The target was a DUF6894 domain-containing protein from Alphaproteobacteria.

Target sequence, possibly a single domain of the protein: MGRFYFHVRAGDEITLDEEGTELPDLSAAEDEAVLAARELLAEAIKSGTPEVSEVLVIADEVGRPLSTVPLETVLPRFLKK

Starting nanobody (VHH), numbered sequentially along the chain: QVQLVESGGGLVQPGGSLRLSCVASGFTSSGGTILAMGWFRQAPGKEREGLSLINTFNDPVTSYSDSVKGRFTISRDNAKNTVYLQMNSLKPEDTAVYYCVAHFISKDDFEQYWGQGTQVTVSS

Predicted complex (target, then binder):
């Protein structure tokens, strides 16, 4: 078990997750990041945002970056050109 | 370009104390944010050893290696992007080059930046 933080990087802007989520391991955190990325994509579509350049960064409690999930990687392949 | 500059090293007797400082600069021009800062050290003939990290949150979380826990204290001044390492009860085994480290998120990637290091020598 560990506490994982899911920060959002959008170009030069970063939105920090200060709450964190308790999860079994990094693999579980990566699965959770994919779900979060899909939710961010849905919000971008609803607000009419034309581009998806955001990246989720998974970090531990002390701020050590562990992995990344670019939002573009969670799109179904048939939607990518 | 991100730069980390350490200061405060020197020669000290066993049982003494030193306070290291590290100032981070250039990260805003690189378009990113520091998640955590901290310290590593490397003694001659040994691998680098992580000592302590502190995150940049308002209620910060710290970590310490077992080798320094209880003797070293990390703190930071977010307004100046400065991290400090208070080293007490120093032992000859603490002799090393001490490096400031930053975990950084930018448009390019998440990266670990290092300072040039400051020498700490504990000797009678």
């Amino acid at each position: 078990m560990g506490r994982f933080y899911f920060h959002v990087r959008a170009g030069d802007e970063i939105t920090l997750d200060e709450e964190g989520t308790e999860l079994p391991d990094l693999s579980a955190a990566e699965d959770e990041a994919v779900l979060a990325a899909r939710e961010l994509l849905a919000e971008a579509i609803k607000s009419g945002t034309p581009e998806v350049s955001e990246v989720l960064v998974i970090a531990d409690e002390v701020g050590r970056p562990l992995s990344t999930v670019p939002l573009e990687t969670v799109l179904p392949r048939f939607l990518k050109k | 370009q991100v730069q980390l500059v350490e200061s405060g090293g020197g020669l000290v007797q066993p049982g003494g104390s030193l306070r290291l400082s590290c100032v981070a600069s250039g990260f805003t021009s690189s378009g990113g944010t520091i998640l955590a800062m901290g310290w590593f050290r490397q003694a001659p003939g040994k691998e680098r050893e992580g000592l302590s990290l502190i995150n940049t949150f308002n209620d910060p979380v710290t970590s310490y290696s077992d080798s320094v826990k209880g003797r070293f204290t990390i703190s930071r001044d977010n307004a100046k992007n400065t991290v400090y390492l208070q080293m007490n009860s120093l032992k000859p085994e603490d002799t090393a080059v001490y490096y400031c480290v930053a975990h950084f998120i930018s448009k390019d990637d998440f990266e670990q930046y290092w300072g040039q290091g400051t020498q700490v020598t504990v000797s009678s």

All structures and binding outcomes described here came from computational prediction, not from measurement.

The first variant carried V61R in CDR2, and predicted affinity rose. The starting nanobody could not be placed reliably on the target, whereas this variant settled into a defined position. Its Arg61 hydrogen-bonded to target Tyr5 and lay against target Glu61, forming a salt bridge. Valine is too short and nonpolar to do the same, so arginine's reach and charge probably supplied an anchor. This variant became the parent, the design on which further changes were made.

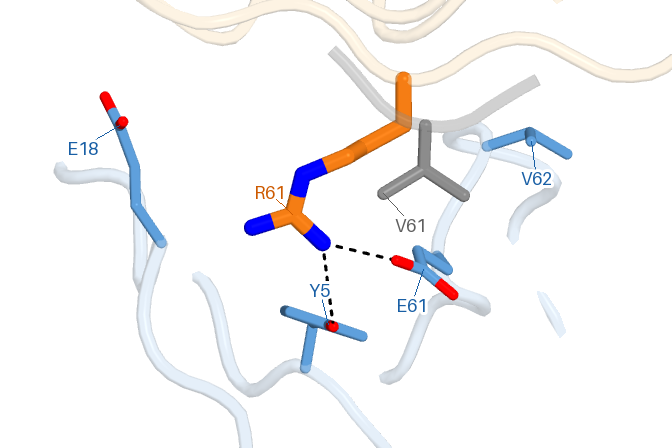
V61R, with the old side chain in gray, the new one in orange, and target Tyr5, Glu18, Glu61 and Val62 in blue. Dashes in these pictures mark polar contacts in a single prediction; only those that persist from model to model count as bonds in the text.

N55L+S106W+K107N was strongly disfavored by the calculation, and no reliable binding mode remained. In the parent, CDR2 Asn55 had hydrogen-bonded to the backbone of target Glu61 and rested on target Val62, while CDR3 Ser106 and Lys107 only grazed the surface near target Arg9. A leucine side chain cannot form that hydrogen bond, which offered one explanation, but the bulky tryptophan or the lost lysine could also have contributed. The parent was kept.

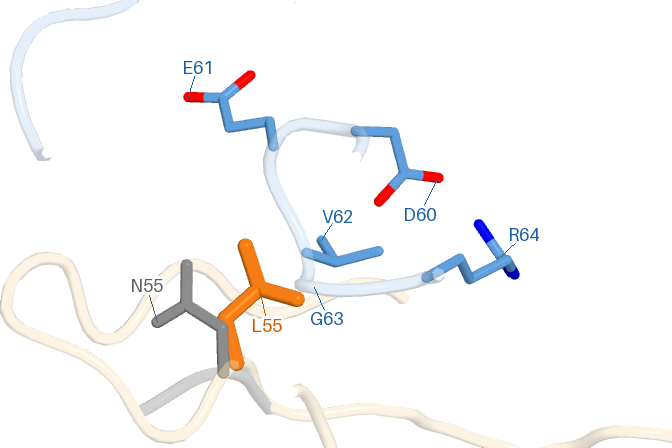
N55L, with the variant laid onto the parent's pose, beside target residues Asp60 through Arg64.

I105V, in CDR3, was predicted to be beneficial. Ile105 had lain against target Arg9 and Val57. Valine, shorter by one carbon but still branched at the beta carbon, kept the Val57 contact and met target Pro65 in place of Arg9. The smaller side chain seemed to fit this nonpolar patch more comfortably, and it was carried forward.

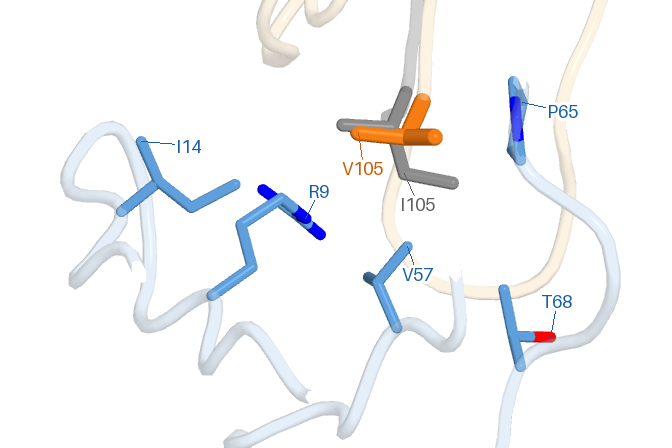
I105V among target Arg9, Ile14, Val57, Pro65 and Thr68.

With L53I+F57Q+H103D, predicted affinity fell. Binder Ile53 still touched target Val62 and Arg64, and binder Asp103 still touched target Arg64 and Pro65. More changed at CDR2 position 57, where phenylalanine had covered target Tyr5, His7, Leu16 and Glu18. Glutamine stayed on Leu16 and hydrogen-bonded to Glu18 and the backbone of target Asp17, but left the aromatic residues.

Elsewhere, gains such as a hydrogen bond from binder Asn58 to target Glu18 came with losses: binder Leu35 left target Gly63, and binder Arg61 lost its bond to the Glu18 backbone. The new polar contacts may not have repaid the lost packing, though no single change could be blamed. None was retained.

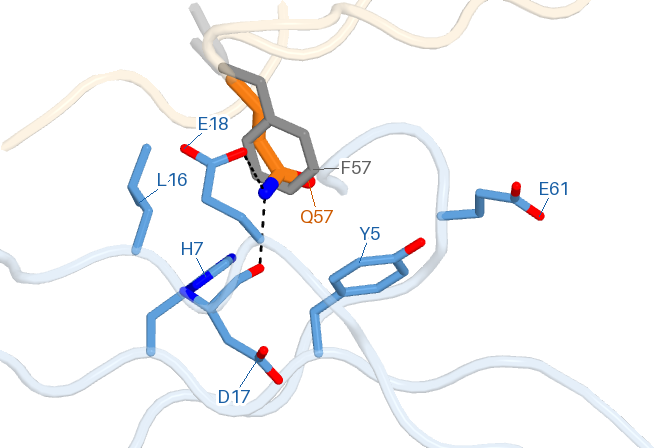
F57Q with target Tyr5, His7, Leu16, Asp17 and Glu18.

F110M was predicted to be neutral. This CDR3 phenylalanine had lain along target Pro65, Leu66 and Ser67, and methionine covered the same stretch while also reaching Thr68. Meanwhile, binder Asp108 lost its backbone hydrogen bond to target Thr68. A flexible nonpolar chain appeared to serve about as well as a ring here, and the parent stayed as it was.

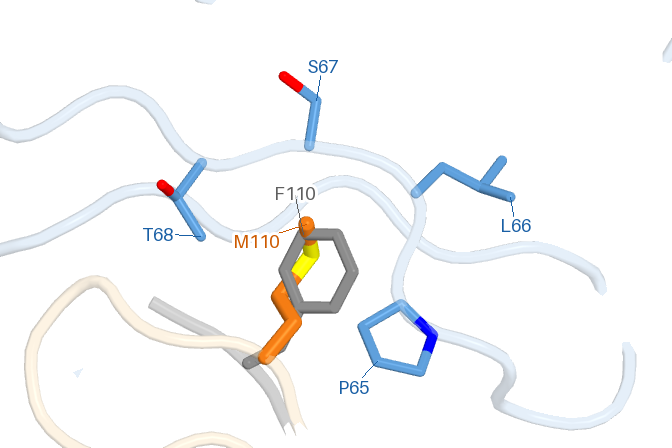
F110M alongside target Pro65, Leu66, Ser67 and Thr68.

The calculation favored A36S, in CDR1. Alanine had simply rested against target Gly63, whereas serine kept that contact and added a hydrogen bond to the glycine's backbone. Having no side chain, glycine leaves its main chain accessible, and a small hydroxyl group could plausibly take advantage of this without crowding. Ser36 became part of the parent.

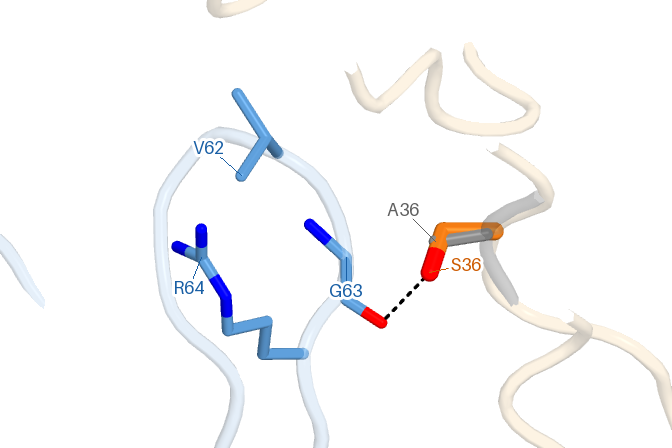
A36S next to target Val62, Gly63 and Arg64.

S106R left predicted affinity essentially unchanged. Binder Ser106 had only brushed target Arg9, and arginine did no more despite its length and charge. The position seemed too peripheral for the like charges to matter much. The change was not adopted.

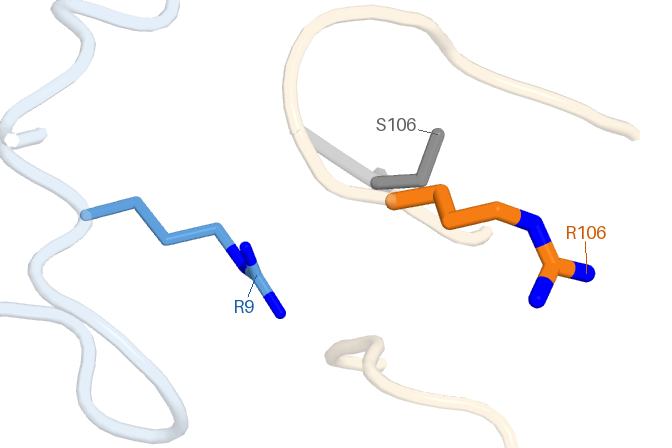
S106R near target Arg9.

Predicted affinity fell sharply with V105L. Binder Val105 had sat against target Val57 and Pro65, but the leucine variant could not be positioned with any confidence. Leucine has the same volume as the isoleucine that had been accommodated here earlier, so shape was a likelier cause than size alone. Its branch lies one carbon farther from the backbone, where this patch may have had no room for it. Valine was kept.

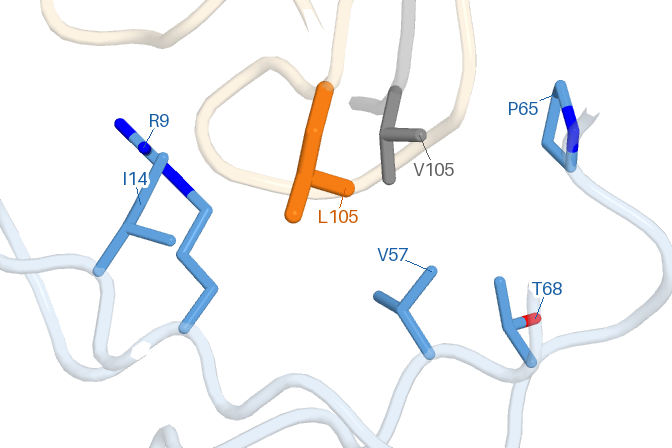
V105L with target Arg9, Ile14, Val57, Pro65 and Thr68.

G32D, in CDR1, was predicted to be strongly deleterious. Gly32 had made only glancing contact with target Arg9, and aspartate found no steady partner, not even that arginine. Binder Val105 also lost its contact with target Pro65. The local contacts did not explain so large a penalty, although an indirect effect of the added negative charge was possible. The variant was dropped.

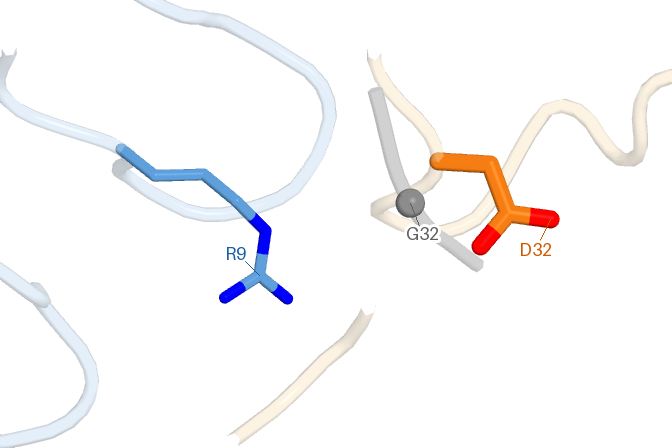
G32D near target Arg9.

T62F+H103E+V105Y was heavily disfavored, and the model no longer gave a dependable complex. In the parent, Thr62 had lain at the fringe of target Val62, His103 against target Arg64 and Pro65, and Val105 against target Val57 and Pro65. Given the leucine result, the large tyrosine at 105 was a reasonable suspect, but its effect could not be separated from the ring at 62 or the acid at 103. The parent was unchanged.

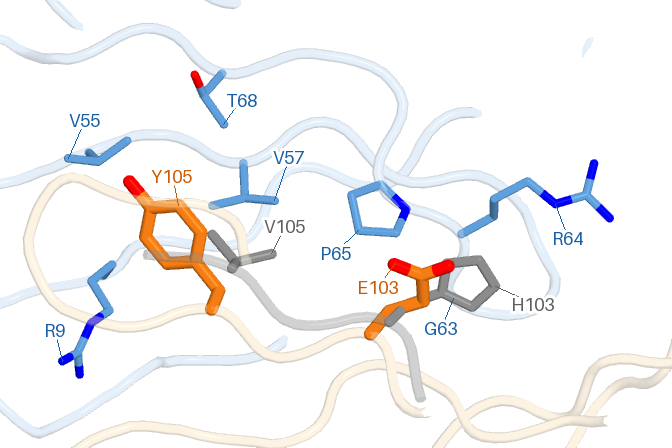
V105Y and H103E with target residues including Val57, Arg64, Pro65 and Thr68.

L35I produced a large fall in predicted affinity. CDR1 Leu35 had spanned target His7, Gly63 and Pro65. Isoleucine kept Gly63 and Pro65 but no longer reached His7, and binder Val105 slipped off Pro65. Moving the branch toward the backbone apparently cost useful reach, so this site seemed to prefer the opposite shape to position 105. Leucine stayed.

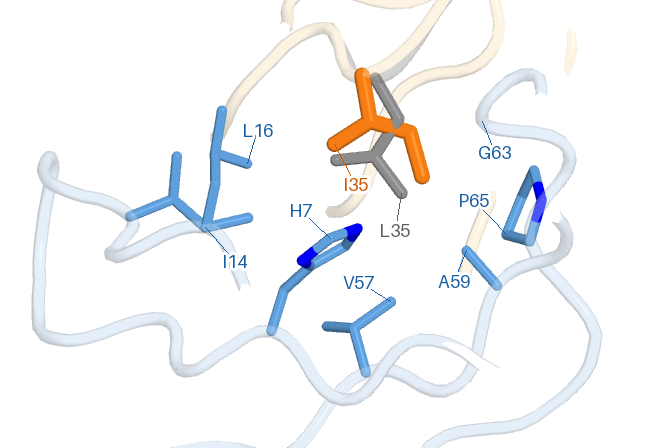
L35I with target residues including His7, Ile14, Gly63 and Pro65.

The calculation strongly disfavored L53E+F57N+D108L. Binder Glu53 kept leucine's contacts with target Val62 and Arg64 and added a salt bridge to the latter. Binder Asn57 hydrogen-bonded to the backbone of target Asp17 but gave up target Tyr5 and His7. In CDR3, Leu108 met target Val55 and Pro70 and removed a like-charge pairing with target Glu72, but lacked the backbone hydrogen bond to target Thr68.

Binder Asn58 gained contact with target Glu18, while binder Ser36 lost its hydrogen bond to target Gly63 and binder Arg61 came near the positive target Arg3. These scattered costs may have outweighed an attractive-looking salt bridge. The whole set was discarded.

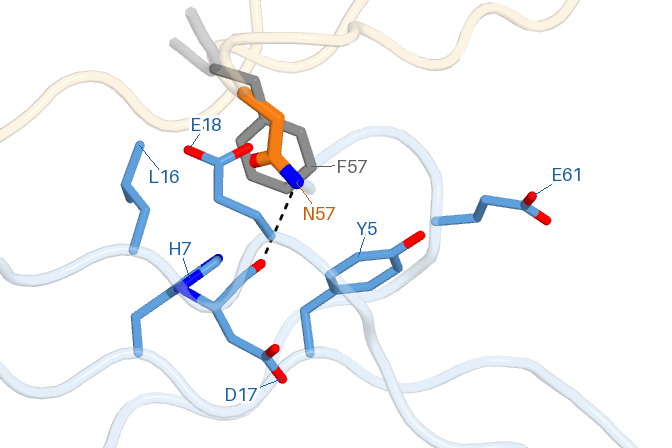
F57N with target Tyr5, His7, Leu16, Asp17 and Glu18.

Predicted affinity rose with F57G+N58R+K107G. Binder Gly57 surrendered the ring's packing on target Tyr5, His7 and Glu18. Next to it, however, Arg58 lay against Glu18 and formed a backbone hydrogen bond with it, where asparagine had hardly made contact. Binder position 107 remained marginal, near target Arg9 and Val55.

The surrounding contacts also shifted. Binder Ser36 and Asn55 moved their hydrogen bonds to the backbone of target Val62, and binder Arg61 settled against target Tyr5 while losing its salt bridge to target Glu61. Glycine may have let CDR2 reseat, with arginine suiting the acidic neighborhood, but the contributions were not isolated. All three changes entered the parent.

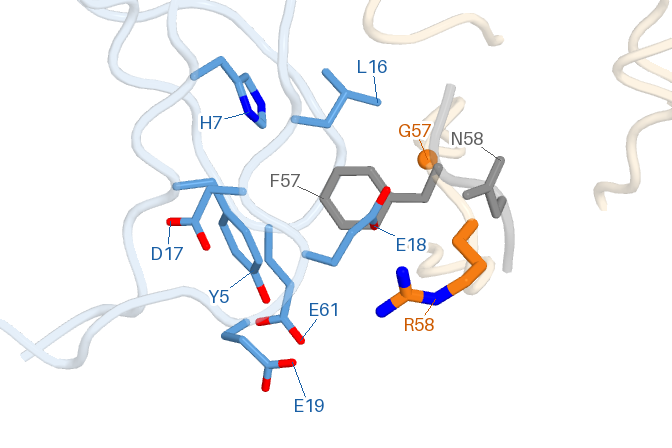
F57G and N58R with target residues including Tyr5, His7, Leu16 and Glu18.

T33S was neutral in the calculation. Both threonine and serine at this CDR1 position touched target Ile14, suggesting that threonine's methyl group added little. Binder Arg58 lost its packing against target Glu18 without an evident penalty. Thr33 was retained.

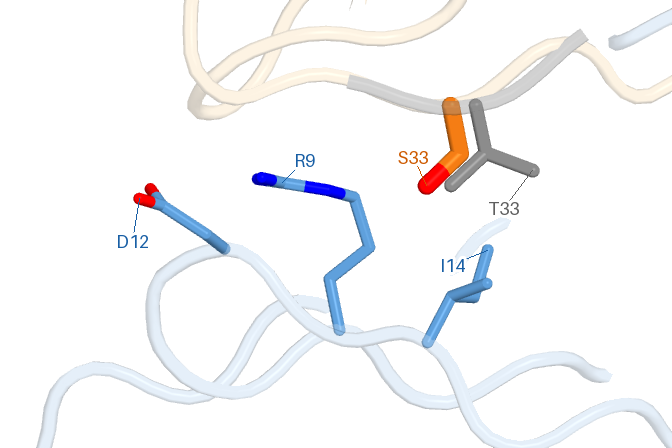
T33S beside target Arg9, Asp12 and Ile14.

G32I+H103Y+F110M was predicted to be beneficial. Binder Ile32 had no steady target contact, Tyr103 lay on target Arg64 and Pro65 as histidine had, and Met110 followed target Pro65, Leu66 and Ser67 without phenylalanine's contact to Thr68. Binder Val105 now reached that threonine. Binder Gly31 lost a backbone hydrogen bond to target Arg9, Leu35 left target Gly63, and Asp108 left target Val55 and came near target Glu72.

Tyrosine's larger ring may have covered the arginine and proline better, and F110M alone had been neutral in an earlier parent, but the contacts did not establish the source of the gain. The acceptance of isoleucine at 32 suggested that aspartate's earlier penalty was not simply due to losing glycine. This variant became the parent.

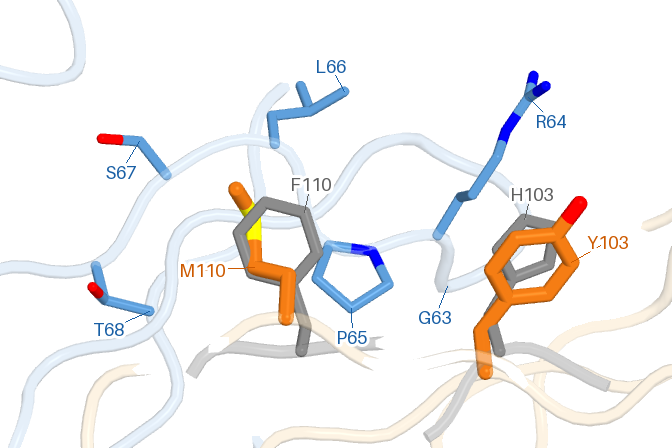
F110M and H103Y along target residues Gly63 through Thr68.

With V105F, predicted affinity dropped steeply. Valine had contacted target Val57, Pro65 and Thr68, while phenylalanine kept Val57 and Thr68 but exchanged Pro65 for target Arg9. Binder Asp108 also lost both its backbone hydrogen bond to Thr68 and its packing against target Pro70. The ring probably displaced this part of CDR3, consistent with a site suited to a compact, beta-branched residue. The parent kept Val105.

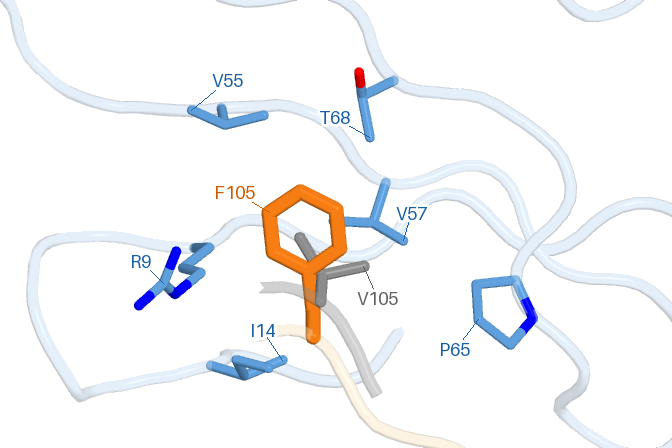
V105F with target residues including Arg9, Val57, Pro65 and Thr68.

S106R, tried on the current parent, made no appreciable difference to predicted affinity. Serine's faint contact with target Arg9 gave way to no lasting contact at all. Binder Asp108 moved away from target Glu72 and touched target Val55, without a net benefit. Position 106 again appeared peripheral, and serine remained.

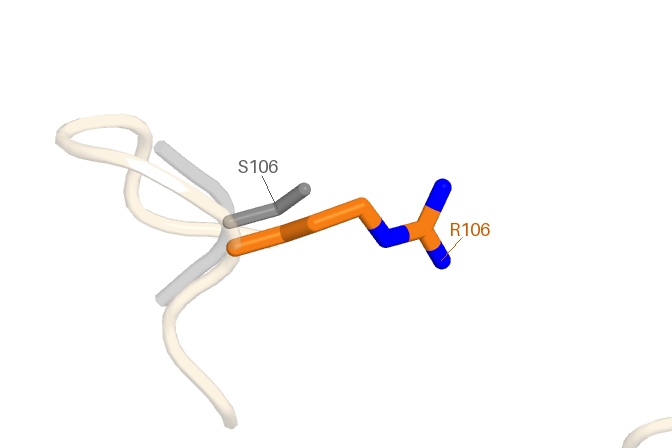
S106R, with no target residue close enough to be drawn.

G57Y+R61A+D108Y was predicted to be highly deleterious. Both tyrosines found partners: binder Tyr57 hydrogen-bonded to target His7 and lay against it and Leu16, while binder Tyr108 touched target Val55, Pro70 and Glu72, hydrogen-bonded to Glu72 and kept the backbone bond to Thr68. Binder Asn55 also regained its bond to the backbone of target Glu61.

Binder Ala61, however, merely touched Glu61, losing arginine's hydrogen bonds to that residue's backbone and to target Tyr5. Binder Arg58 lost its backbone bond to target Glu18 as well. Given the effect of V61R alone, removal of Arg61 was the likeliest cause, though the tyrosines could not be cleared. None of the changes was kept.

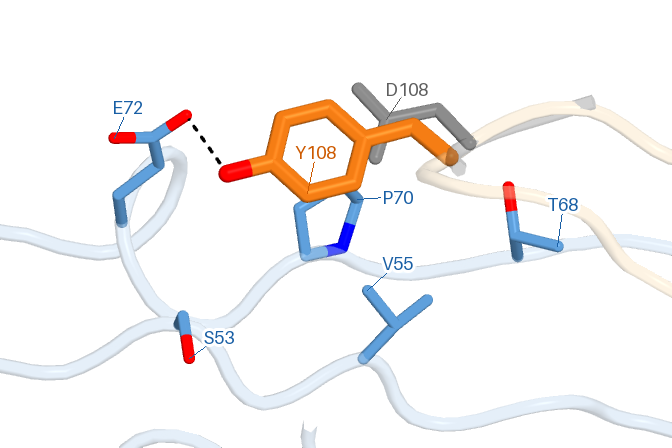
D108Y with target Ser53, Val55, Thr68, Pro70 and Glu72.

Q112E was neither favored nor disfavored by the calculation. This CDR3 position made no persistent target contact as either glutamine or glutamate, so the added charge presumably had little to act on. The parent was left unchanged.

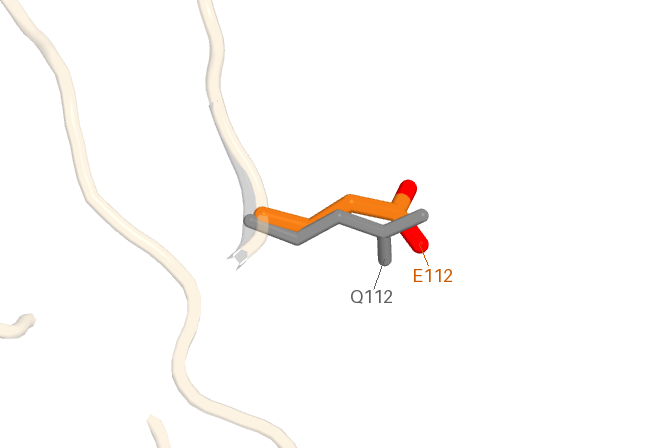
Q112E, with no target residue near enough to be shown.

The best design overall was this last parent, G32I+A36S+F57G+N58R+V61R+H103Y+I105V+K107G+F110M. Its predicted affinity was far above that of the starting nanobody, and its interface was modelled with confidence.

Final sequence: QVQLVESGGGLVQPGGSLRLSCVASGFTSSGITILSMGWFRQAPGKEREGLSLINTGRDPRTSYSDSVKGRFTISRDNAKNTVYLQMNSLKPEDTAVYYCVAYFVSGDDMEQYWGQGTQVTVSS

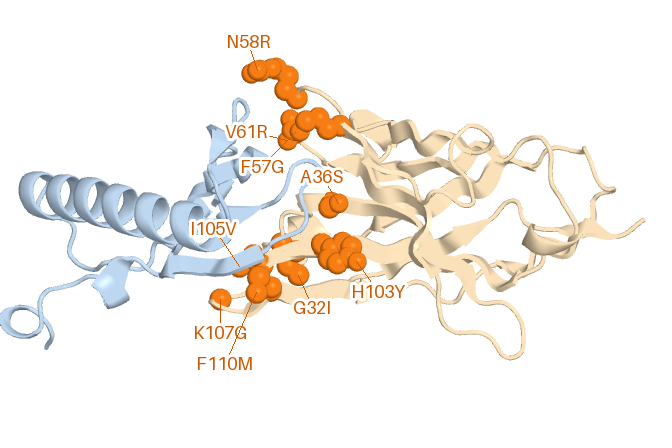
The final complex, with the target in pale blue, the binder in pale orange and side chains that differ from the start as orange spheres.

Taken together, the predictions favored a binder that followed the target from Glu61 to Pro70, with hydrogen bonds at one end and mostly nonpolar packing along the rest. On the polar side, they favored arginine at binder position 61, reaching target Tyr5 and Glu61, and a small hydroxyl at 36 to engage the target backbone. Binder Asn55 bonded to the backbone of target Val62, and Gly57 with Arg58, favored as part of a combined change, faced target Glu18.

For packing, the calculation favored compact, beta-branched valine at binder position 105, against target Val57 and Pro65, and leucine at 35, reaching target His7. Either methionine or phenylalanine served at 110. Binder Leu53 and Tyr103 lay against target Arg64, and Asp108 held a backbone bond to target Thr68, although these positions were never varied alone. The single changes at binder positions 33, 106 and 112 made little difference.

The predictions argued against leucine or an aromatic ring at 105, isoleucine at 35 and aspartate at 32, and, less directly, against giving up Arg61 or Asn55. Extra salt bridges or hydrogen bonds brought no predicted benefit in the variants that gained them while disturbing the hold of Ser36 or stripping away Arg61, unless those contacts were replaced by comparable ones.